Engineer: A tyrosine flanked by two lysines sits in a loop beside the helices of this site on intraflagellar transport protein 81 homolog. The target is: MSEQIKFIIQELNKEPFNKKFNLISFDSLRTDNLLQIVNDVFTEVDPKMKTDVRAEDPEQMVLKNLNFLRVLKYKPPETMDLSDFRQGLVTGEKSVIYHILEWILRRVPELKKNEHIWHNFL

The starting minibinder, 78 residues long, is: MKEKLKELVEKFVAELEEELNQIPSDDPVTRLLREMARDMMESVIEEFEENGEDEEEVRLWLKWMRFMFEFIKHRRKQ

Computed backbone of the complex, before any changes:
């Protein structure tokens, strides 16, 4: 947990995200702010993903996020059942979101290199 | 082995399409669900033809299919 959060914060504080998080400020994020961070990270991989999460239909946003993760071949945690994973995406559950953020942030250059493939599935 | 897996994929896609058809509207979410189902079928078959019997890819595909069924069931109850 703490190593996961430390890694996420370190990467978010670097280029290109340039956030100014510490453990307290990151842990205090509201759901909409956390989901916008997820969208900011997705947008770095594929600029077409950019949206304002507060203005978007929640079900459409969840489905777009699921589709993007599927295309990227994201591997959900083996220990998490499907209803918890889906609900976590809807409600911004930290255990779900942090796993997604860590997975992508470790792979940003690799995922950007393959961006051409993702564009053909819109 | 590829034939057995292909039959499983086709079964899941057919079940997904049947459940999608019971959602009464053709809104953007429903259209995206239909597109995802078609895309998953095509991607999985192509990937399995390239990689053969990669068990990890099969498990990942099945997990994503189950996510899709969960989302459709949730939307149907709306």
């Amino acid at each position: 947990m703490s190593e996961q959060i430390k890694f996420i914060i370190q990467e978010l504080n670097k280029e290109p995200f340039n956030k100014k998080f510490n453990l307290i400020s990151f842990d205090s994020l509201r759901t909409d702010n956390l989901l916008q961070i997820v969208n900011d990270v997705f947008t770095e991989v594929d600029p077409k993903m950019k949206t304002d999460v507060r203005a978007e239909d929640p079900e459409q946003m969840v489905l777009k996020n699921l589709n993007f993760l599927r295309v990227l071949k994201y591997k959900p945690p083996e220990t998490m059942d499907l209803s918890d994973f889906r609900q976590g995406l809807v409600t911004g559950e930290k255990s779900v979101i942090y796993h997604i953020l860590e997975w992508i942030l470790r792979r940003v250059p690799e995922l950007k290199k393959n961006e051409h493939i993702w564009h053909n599935f819109l | 082995m590829k034939e057995k897996l292909k039959e499983l994929v086709e079964k899941f896609v057919a079940e997904l399409e049947e459940e999608l058809n019971q959602i009464p509207s053709d809104d953007p979410v429903t259209r995206l669900l239909r597109e995802m189902a078609r895309d998953m079928m095509e991607s999985v078959i192509e990937e399995f033809e390239e990689n053969g019997e990669d068990e990890e890819e099969v498990r990942l595909w099945l997990k994503w299919m189950r996510f899709m069924f969960e989302f459709i069931k949730h939307r149907r109850k709306q």

Analyst: Its second and third helices face the target. Every structure here is computed, and every verdict on binding comes from a prediction of the interface, not a measurement. Each design is compared with the best so far, called the reference.

Engineer: Binder Leu32 rests on target Leu63 and Lys64, Glu35 has no steady partner, and Glu57 grazes target Lys73. Do Leu32Ala, Glu35Gln and Glu57Lys raise, lower or preserve predicted binding?

Analyst: They lower it sharply, and no reliable pose emerges. Alanine may give up useful packing, and the new lysine may repel target Lys73, but neither effect is isolated.

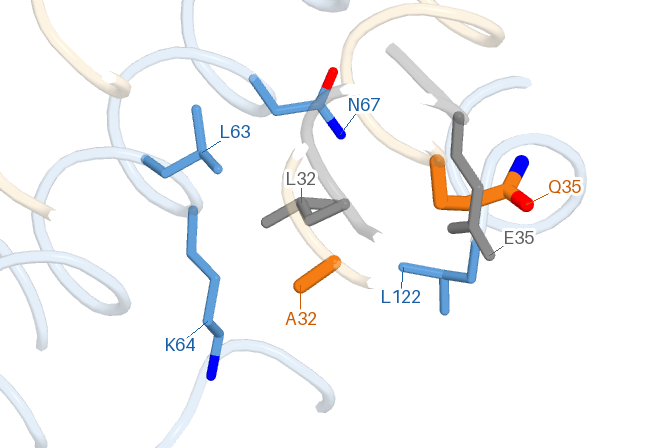
Leu32Ala and Glu35Gln are laid onto the earlier pose, with old side chains gray, new ones orange, and target Leu63, Lys64, Asn67 and Leu122 blue. Throughout, dashed lines are the polar contacts of just the one model drawn; the text goes by what most predictions agree on, which may be fewer bonds.

Engineer: In the binder's third helix, Arg59 has no steady contact, while Phe67 lies against target Pro76, Leu82 and Phe85. How would binding shift with Arg59Glu and Phe67Leu?

Analyst: It is predicted to strengthen greatly, and this becomes the reference. Leu67 settles against target Leu66, Phe85 and Arg86, and binder Lys63 gains a hydrogen bond to the target backbone. Binder position 59 stays unengaged, so a better fit of leucine is the likelier explanation.

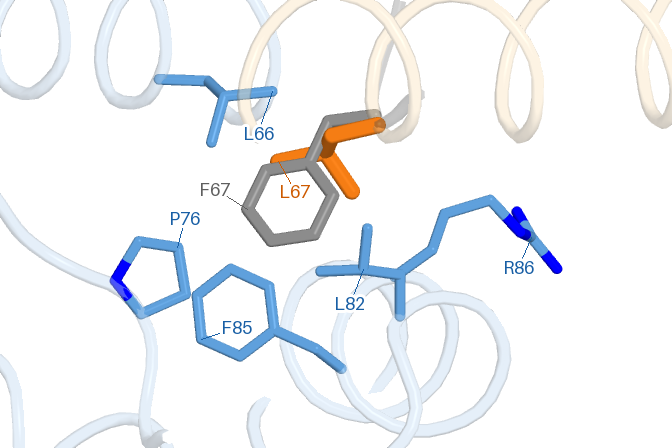
Phe67Leu is shown with target Leu66, Pro76, Leu82, Phe85 and Arg86.

Engineer: Binder Lys63 bonds to target Pro76 and packs against it and Leu82, which binder Arg66 just brushes. With Lys63Ser and Arg66His, is modelled binding tightened or loosened?

Analyst: Loosened, by the look of it. Both new residues only skim target Leu82. Serine is probably too short to cover the loop.

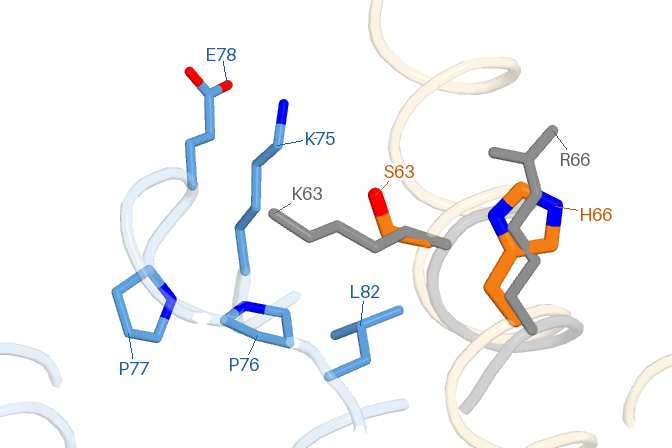
Lys63Ser and Arg66His are shown with target Lys75, Pro76 and Leu82.

Engineer: Binder Leu33 touches target Leu63, Lys63 holds the loop, and Leu67 meets target Leu66, Phe85 and Arg86. What do Leu33Gln, Lys63Phe and Leu67Phe do to predicted binding?

Analyst: They lower it greatly. All three still pack, but binder positions 63 and 64 lose their hydrogen bonds to the target backbone. The added rings may crowd the interface, though the polar glutamine could also contribute.

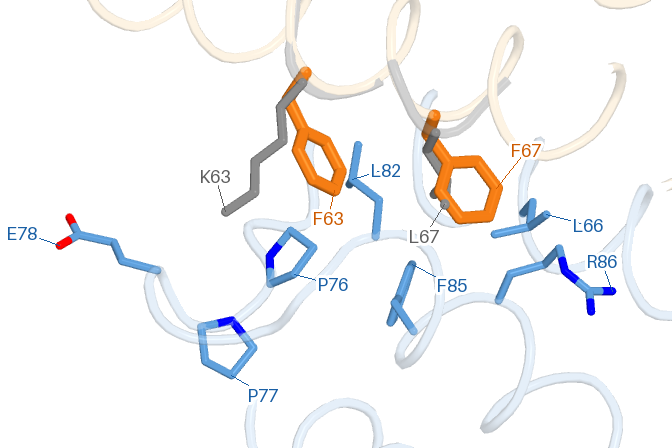
Leu67Phe and Lys63Phe are shown with target Leu66, Pro76, Leu82 and Phe85.

Engineer: How would binding respond to Leu32Glu, Arg66Lys and Leu67Glu? The binder's two leucines cover patches around target Leu63 and Phe85, and its arginine grazes target Leu82.

Analyst: It is expected to weaken severely. There is no trustworthy pose to inspect, but burying carboxylates against nonpolar patches is a plausible cost.

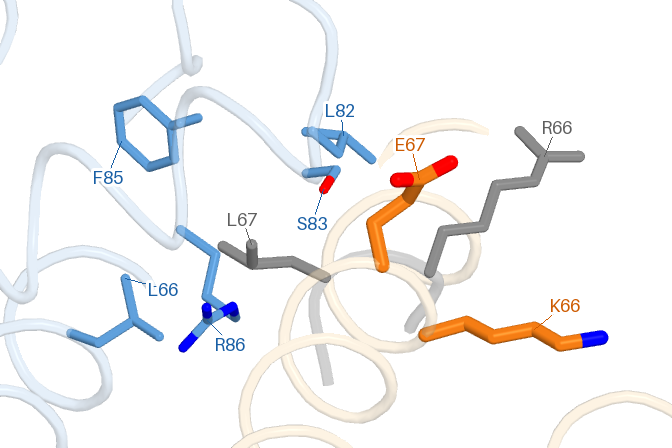
Leu67Glu and Arg66Lys are laid onto the earlier pose beside target Leu66, Leu82 and Phe85.

Engineer: Binder Ser43 brushes target Arg70, Leu60 lies on target Lys73 and Lys75, and Phe71 meets target Val62, Leu63, Leu66 and Arg86. Do Ser43Thr, Leu60Ala and Phe71Ile tighten or loosen binding?

Analyst: They loosen it, in the prediction. Thr43 remains marginal, Ala60 loses target Lys73, and Ile71 loses target Val62 and Leu66. The smaller side chains probably leave surface uncovered.

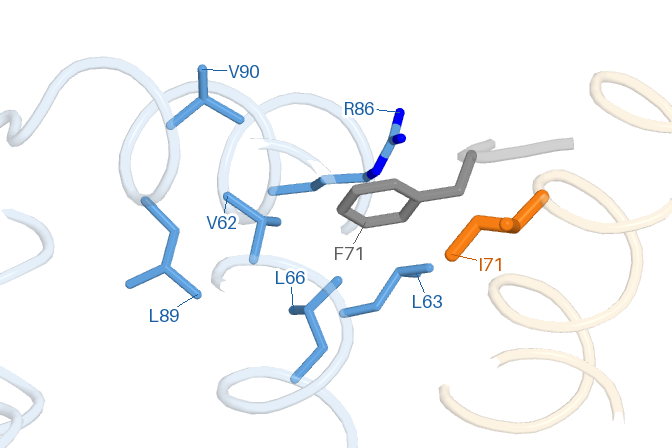
Phe71Ile is shown with target Val62, Leu63, Leu66 and Arg86.

Engineer: Binder Asp39 pairs with target Arg70, Lys63 bonds to target Pro76, and His74 leans on target Arg86. Do Asp39Ala, Lys63Ile and His74Glu raise, lower or preserve computed affinity?

Analyst: They raise it, and all three carry forward. Ile63 packs against target Lys75, Pro76 and Leu82, Glu74 stays on target Arg86, and Ala39 hardly reaches target Arg70. Nonpolar coverage of the loop and an acid near arginine may outweigh the lost polar bonds.

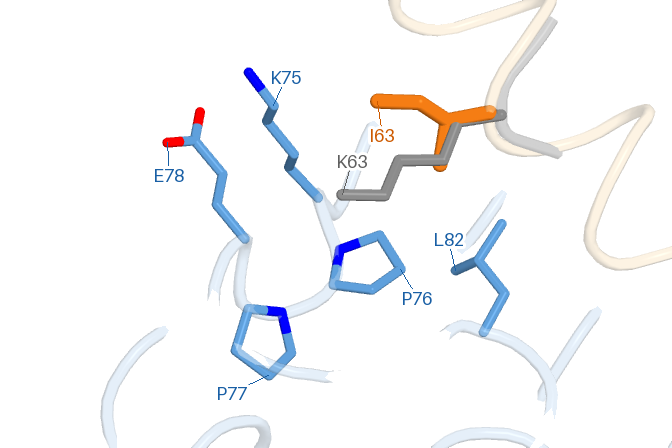
Lys63Ile is shown with target Lys75, Pro76 and Leu82.

Engineer: Binder Trp64 sits against target Leu66, Leu69 and Arg70 and bonds to the backbone of the loop's Tyr74. Binder Ser43 grazes target Arg70, and Glu70 touches target Leu82, Ser83 and Arg86. How would Ser43Asp, Trp64Tyr and Glu70Leu shift binding?

Analyst: It is predicted to strengthen, making this the reference. Tyr64 keeps the packing and hydrogen bonds to the backbones of both target Leu69 and Tyr74. Asp43 forms a salt bridge with target Arg70, and Leu70 rests on target Leu82. Any of these could help.

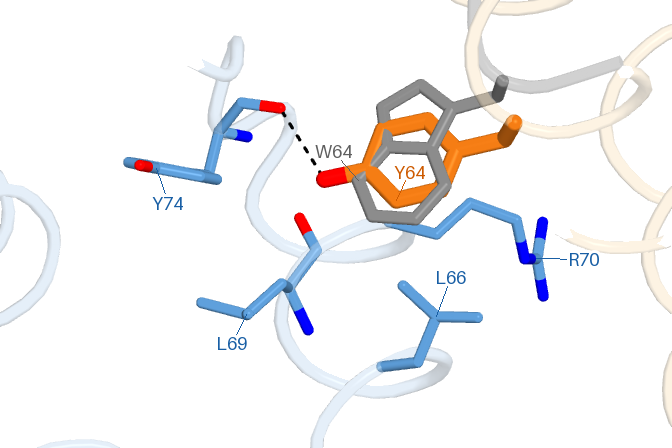
Trp64Tyr is shown with target Leu66, Leu69, Arg70 and Tyr74.

Engineer: Ala14, in the binder's first helix, has no steady contact, while Met36, in its second, touches target Leu63 and Asn67. With Ala14Lys and Met36Ile, is predicted binding tightened or loosened?

Analyst: Seemingly neither, so the reference stays. Lys14 is unengaged, and Ile36 keeps the same partners, suggesting that either nonpolar side chain serves.

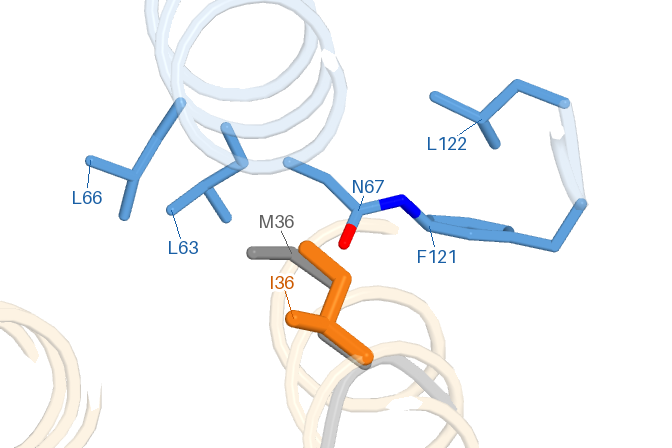
Met36Ile is shown with target Leu63, Leu66 and Asn67.

Engineer: Binder Leu16 lacks a target partner, Ala39 skims target Arg70, and Arg75 forms a salt bridge with target Glu59. Do Leu16Ala, Ala39Glu and Arg75Lys raise, lower or preserve modelled binding?

Analyst: They preserve it, and are not kept. Glu39 bonds to target Asn67 and pairs with target Arg70, while the new lysine scarcely reaches target Glu59. Gain and loss may cancel.

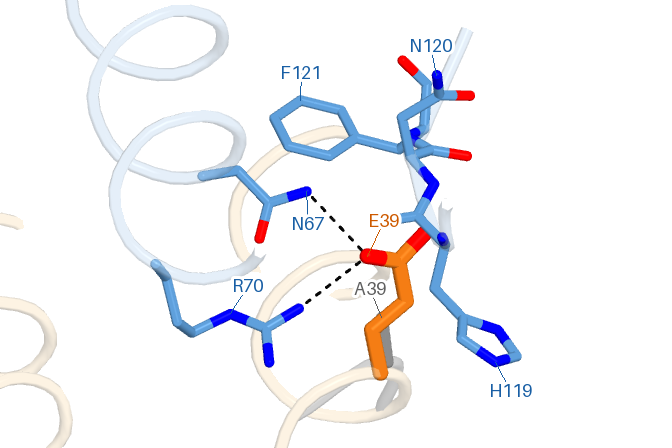
Ala39Glu is shown with target Asn67, Arg70 and Phe121.

Engineer: Binder Tyr64 bonds to the backbones of target Leu69 and Tyr74, and Arg66 lies on target Leu82. How would binding change with Tyr64Leu and Arg66Leu?

Analyst: It would likely weaken greatly, by the prediction. Leu64 keeps only target Arg70 and loses the hydrogen bonds. Binder position 66 retains its partner, so the missing tyrosine is the main suspect.

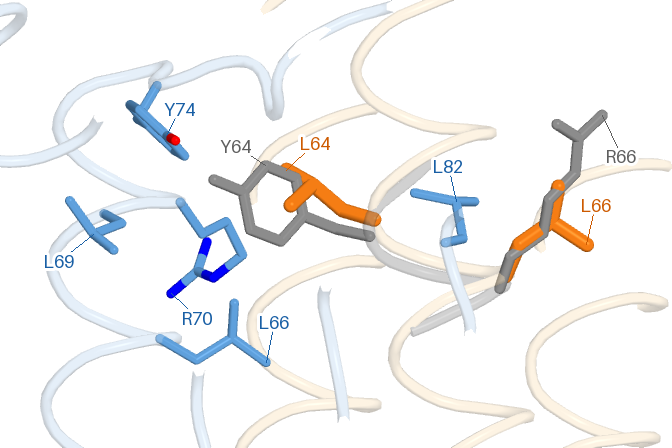
Tyr64Leu and Arg66Leu are shown with target Leu69, Arg70, Tyr74 and Leu82.

Engineer: Binder Ala39 brushes target Arg70, Arg75 pairs with target Glu59, and Phe69 has no steady target contact. Do Ala39Glu, Phe69Val and Arg75Lys tighten or loosen predicted binding?

Analyst: They loosen it a great deal. Neither Glu39 nor Val69 engages the target, and the lysine only grazes target Glu59. Since the other two substitutions are tolerated alongside Leu16Ala, suspicion falls on Phe69Val. The ring may support the binder's own fold.

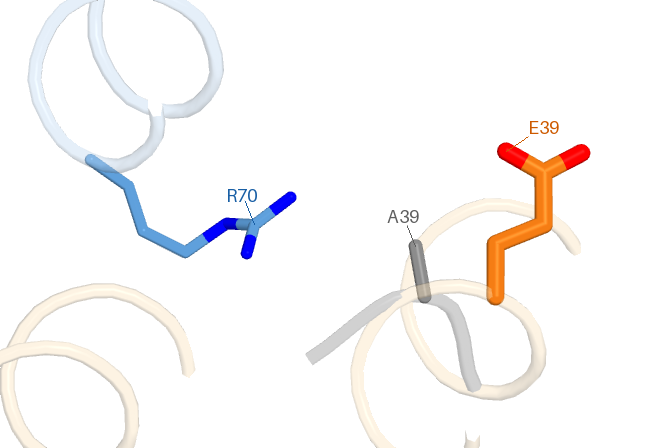
Ala39Glu is shown with target Arg70.

Engineer: Binder Glu57 forms a salt bridge with target Lys73, and Tyr64 nestles against target Leu66, Leu69 and Arg70. Is computed affinity raised, lowered or preserved by Glu57Asp and Tyr64Thr?

Analyst: Lowered, by a wide margin. Asp57 keeps the salt bridge, but Thr64 touches only target Arg70. Threonine has a hydroxyl, yet apparently lacks the reach to bond to the target backbone.

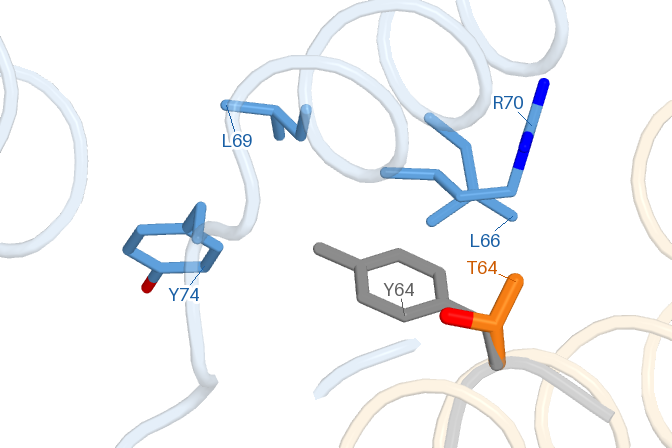
Tyr64Thr is shown with target Leu66, Leu69, Arg70 and Tyr74.

Engineer: The binder's Glu59 skims target Lys75, and its Glu74 rests on target Arg86. How would binding move with Glu59Ile and Glu74Asp?

Analyst: It is expected to weaken. Ile59 has no steady contact, while Asp74 gains a salt bridge with target Arg86. The contacts don't readily explain the decline.

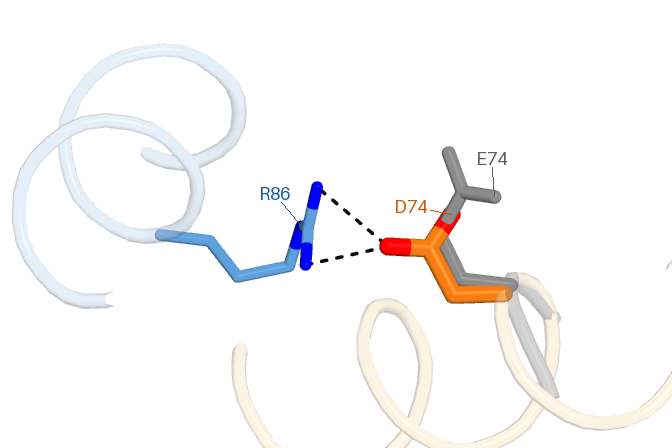
Glu74Asp is shown with target Arg86.

Engineer: Binder Glu35 is unengaged, and Met36 meets target Leu63 and Asn67. With Glu35Gln and Met36Ile, is modelled binding tighter or looser?

Analyst: Apparently neither, and the reference stands. Ile36 again keeps methionine's partners, and Gln35 picks up target Leu122, a contact that seems to add little.

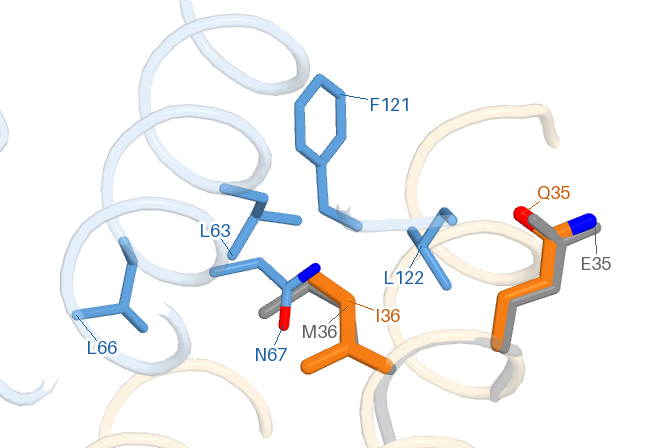
Met36Ile and Glu35Gln are shown with target Leu63, Asn67 and Leu122.

Engineer: Binder Met36 covers target Leu63 and Asn67, and Leu67 covers target Leu66, Leu82 and Phe85. Do Met36Gln and Leu67Glu raise, lower or preserve predicted binding?

Analyst: They lower it steeply, and the binder shifts position. Glu67 pairs with target Arg86 but leaves target Leu66 and Phe85, while Gln36 moves to target Phe121. A salt bridge seems a poor trade for that nonpolar packing.

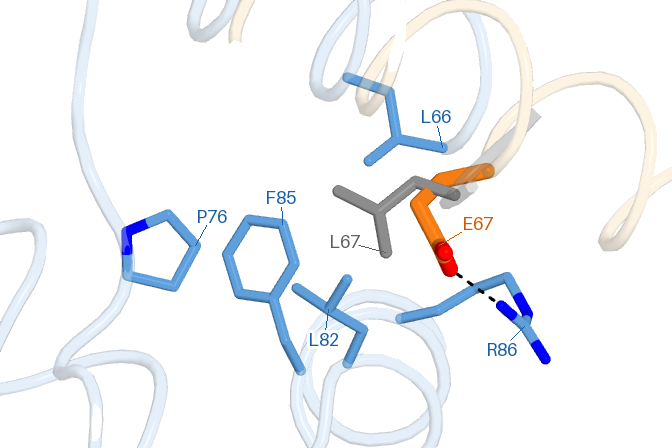
Leu67Glu is shown with target Leu66, Leu82, Phe85 and Arg86.

Engineer: Binder Leu33 and Phe71 share target Leu63, the ring also meeting target Val62, Leu66, Arg86 and Val90. Binder Glu47 grazes target Lys73. How would Leu33Tyr, Glu47Leu and Phe71Tyr shift binding?

Analyst: It is predicted to weaken greatly. Tyr33 keeps target Leu63, Tyr71 loses it, and Leu47 has no partner. Extra bulk and hydroxyls may suit this greasy patch poorly, though the contact changes are small for such a loss.

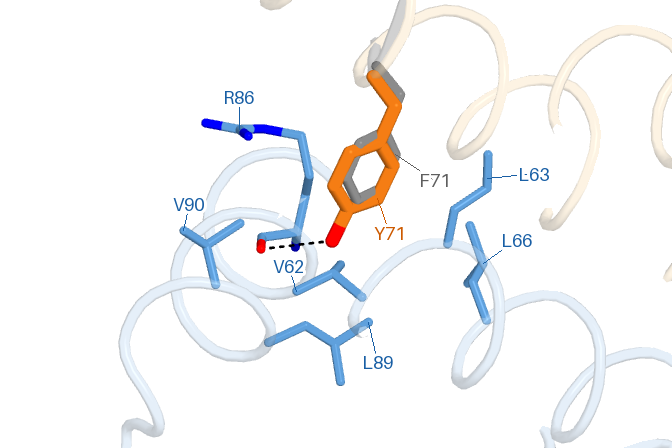
Phe71Tyr is shown with target Val62, Leu63, Leu66 and Val90.

Engineer: Binder Glu57 pairs with target Lys73, Leu70 touches target Leu82, and Glu74 touches target Arg86. With Glu57Met, Leu70Met and Glu74Pro, is computed binding tightened or loosened?

Analyst: Loosened, it appears. Met70 adds contacts with target Ser83 and Arg86, but Met57 loses the salt bridge and Pro74 hardly meets that arginine. Proline may also distort the helix.

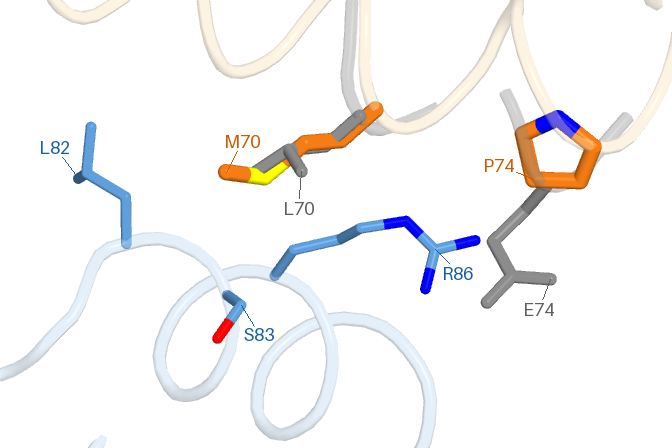
Leu70Met and Glu74Pro are shown with target Leu82, Ser83 and Arg86.

Engineer: Binder Glu35, Phe69 and Ile72 all lack steady target contacts. Do Glu35Gln, Phe69Ile and Ile72Leu raise, lower or preserve expected binding?

Analyst: They lower it. None of the replacements engages the target, so their contacts offer no explanation. As with Phe69Val, the binder's internal packing may suffer.

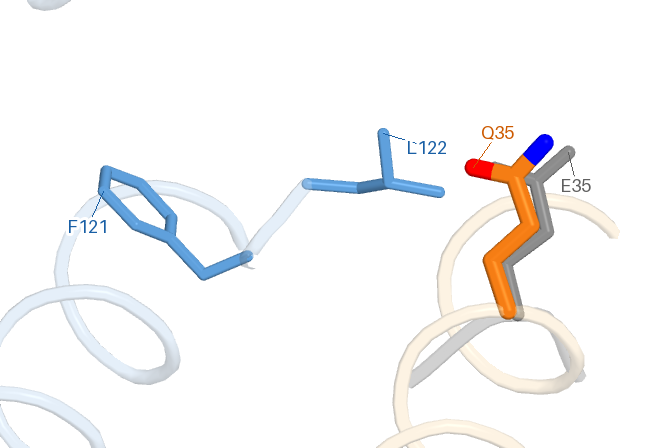
Glu35Gln is shown with target Phe121 and Leu122.

Engineer: Which design comes out best overall?

Analyst: The one carrying Asp39Ala, Ser43Asp, Arg59Glu, Lys63Ile, Trp64Tyr, Phe67Leu, Glu70Leu and His74Glu. Its interface is modelled with confidence, and its predicted binding is far better than the starting design's. Its sequence is: MKEKLKELVEKFVAELEEELNQIPSDDPVTRLLREMARAMMEDVIEEFEENGEDEEEVELWLIYMRLMFLFIKERRKQ

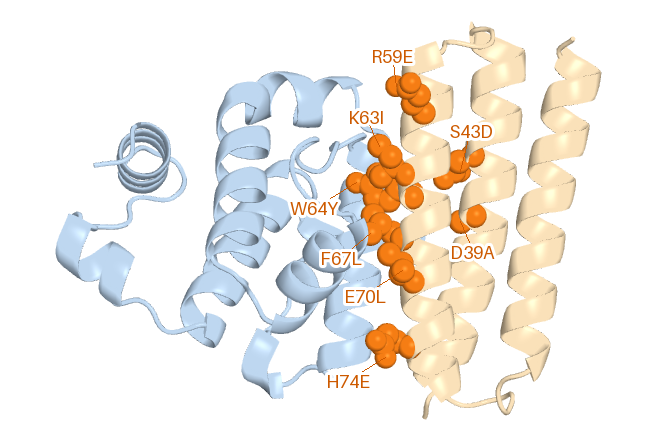
The final complex has the target in pale blue and the binder in pale orange, with side chains that differ from the start as orange spheres.

Engineer: What does this target want from a binder?

Analyst: The predictions favor a largely nonpolar face on the binder's third helix. Tyr64 offers a ring for packing and a hydroxyl within reach of the target backbone, Leu67 fits against target Leu66, Leu82 and Phe85, and Phe71 covers the patch around target Val62 and Leu63. Binder Leu60 and Ile63 line the loop, while the second helix adds Leu32, Leu33 and methionine or isoleucine at 36. Around that core, binder Asp43, Glu57 and Arg75 complement the charges of target Arg70, Lys73 and Glu59.

Because the substitutions come in groups, individual roles remain inferences. Still, the predictions disfavor designs with small or charged residues at binder position 32, glutamate or phenylalanine at 67, shorter nonaromatic residues at 64, or isoleucine or tyrosine at 71. They also favor keeping binder Phe69, even though it makes no steady contact with the target.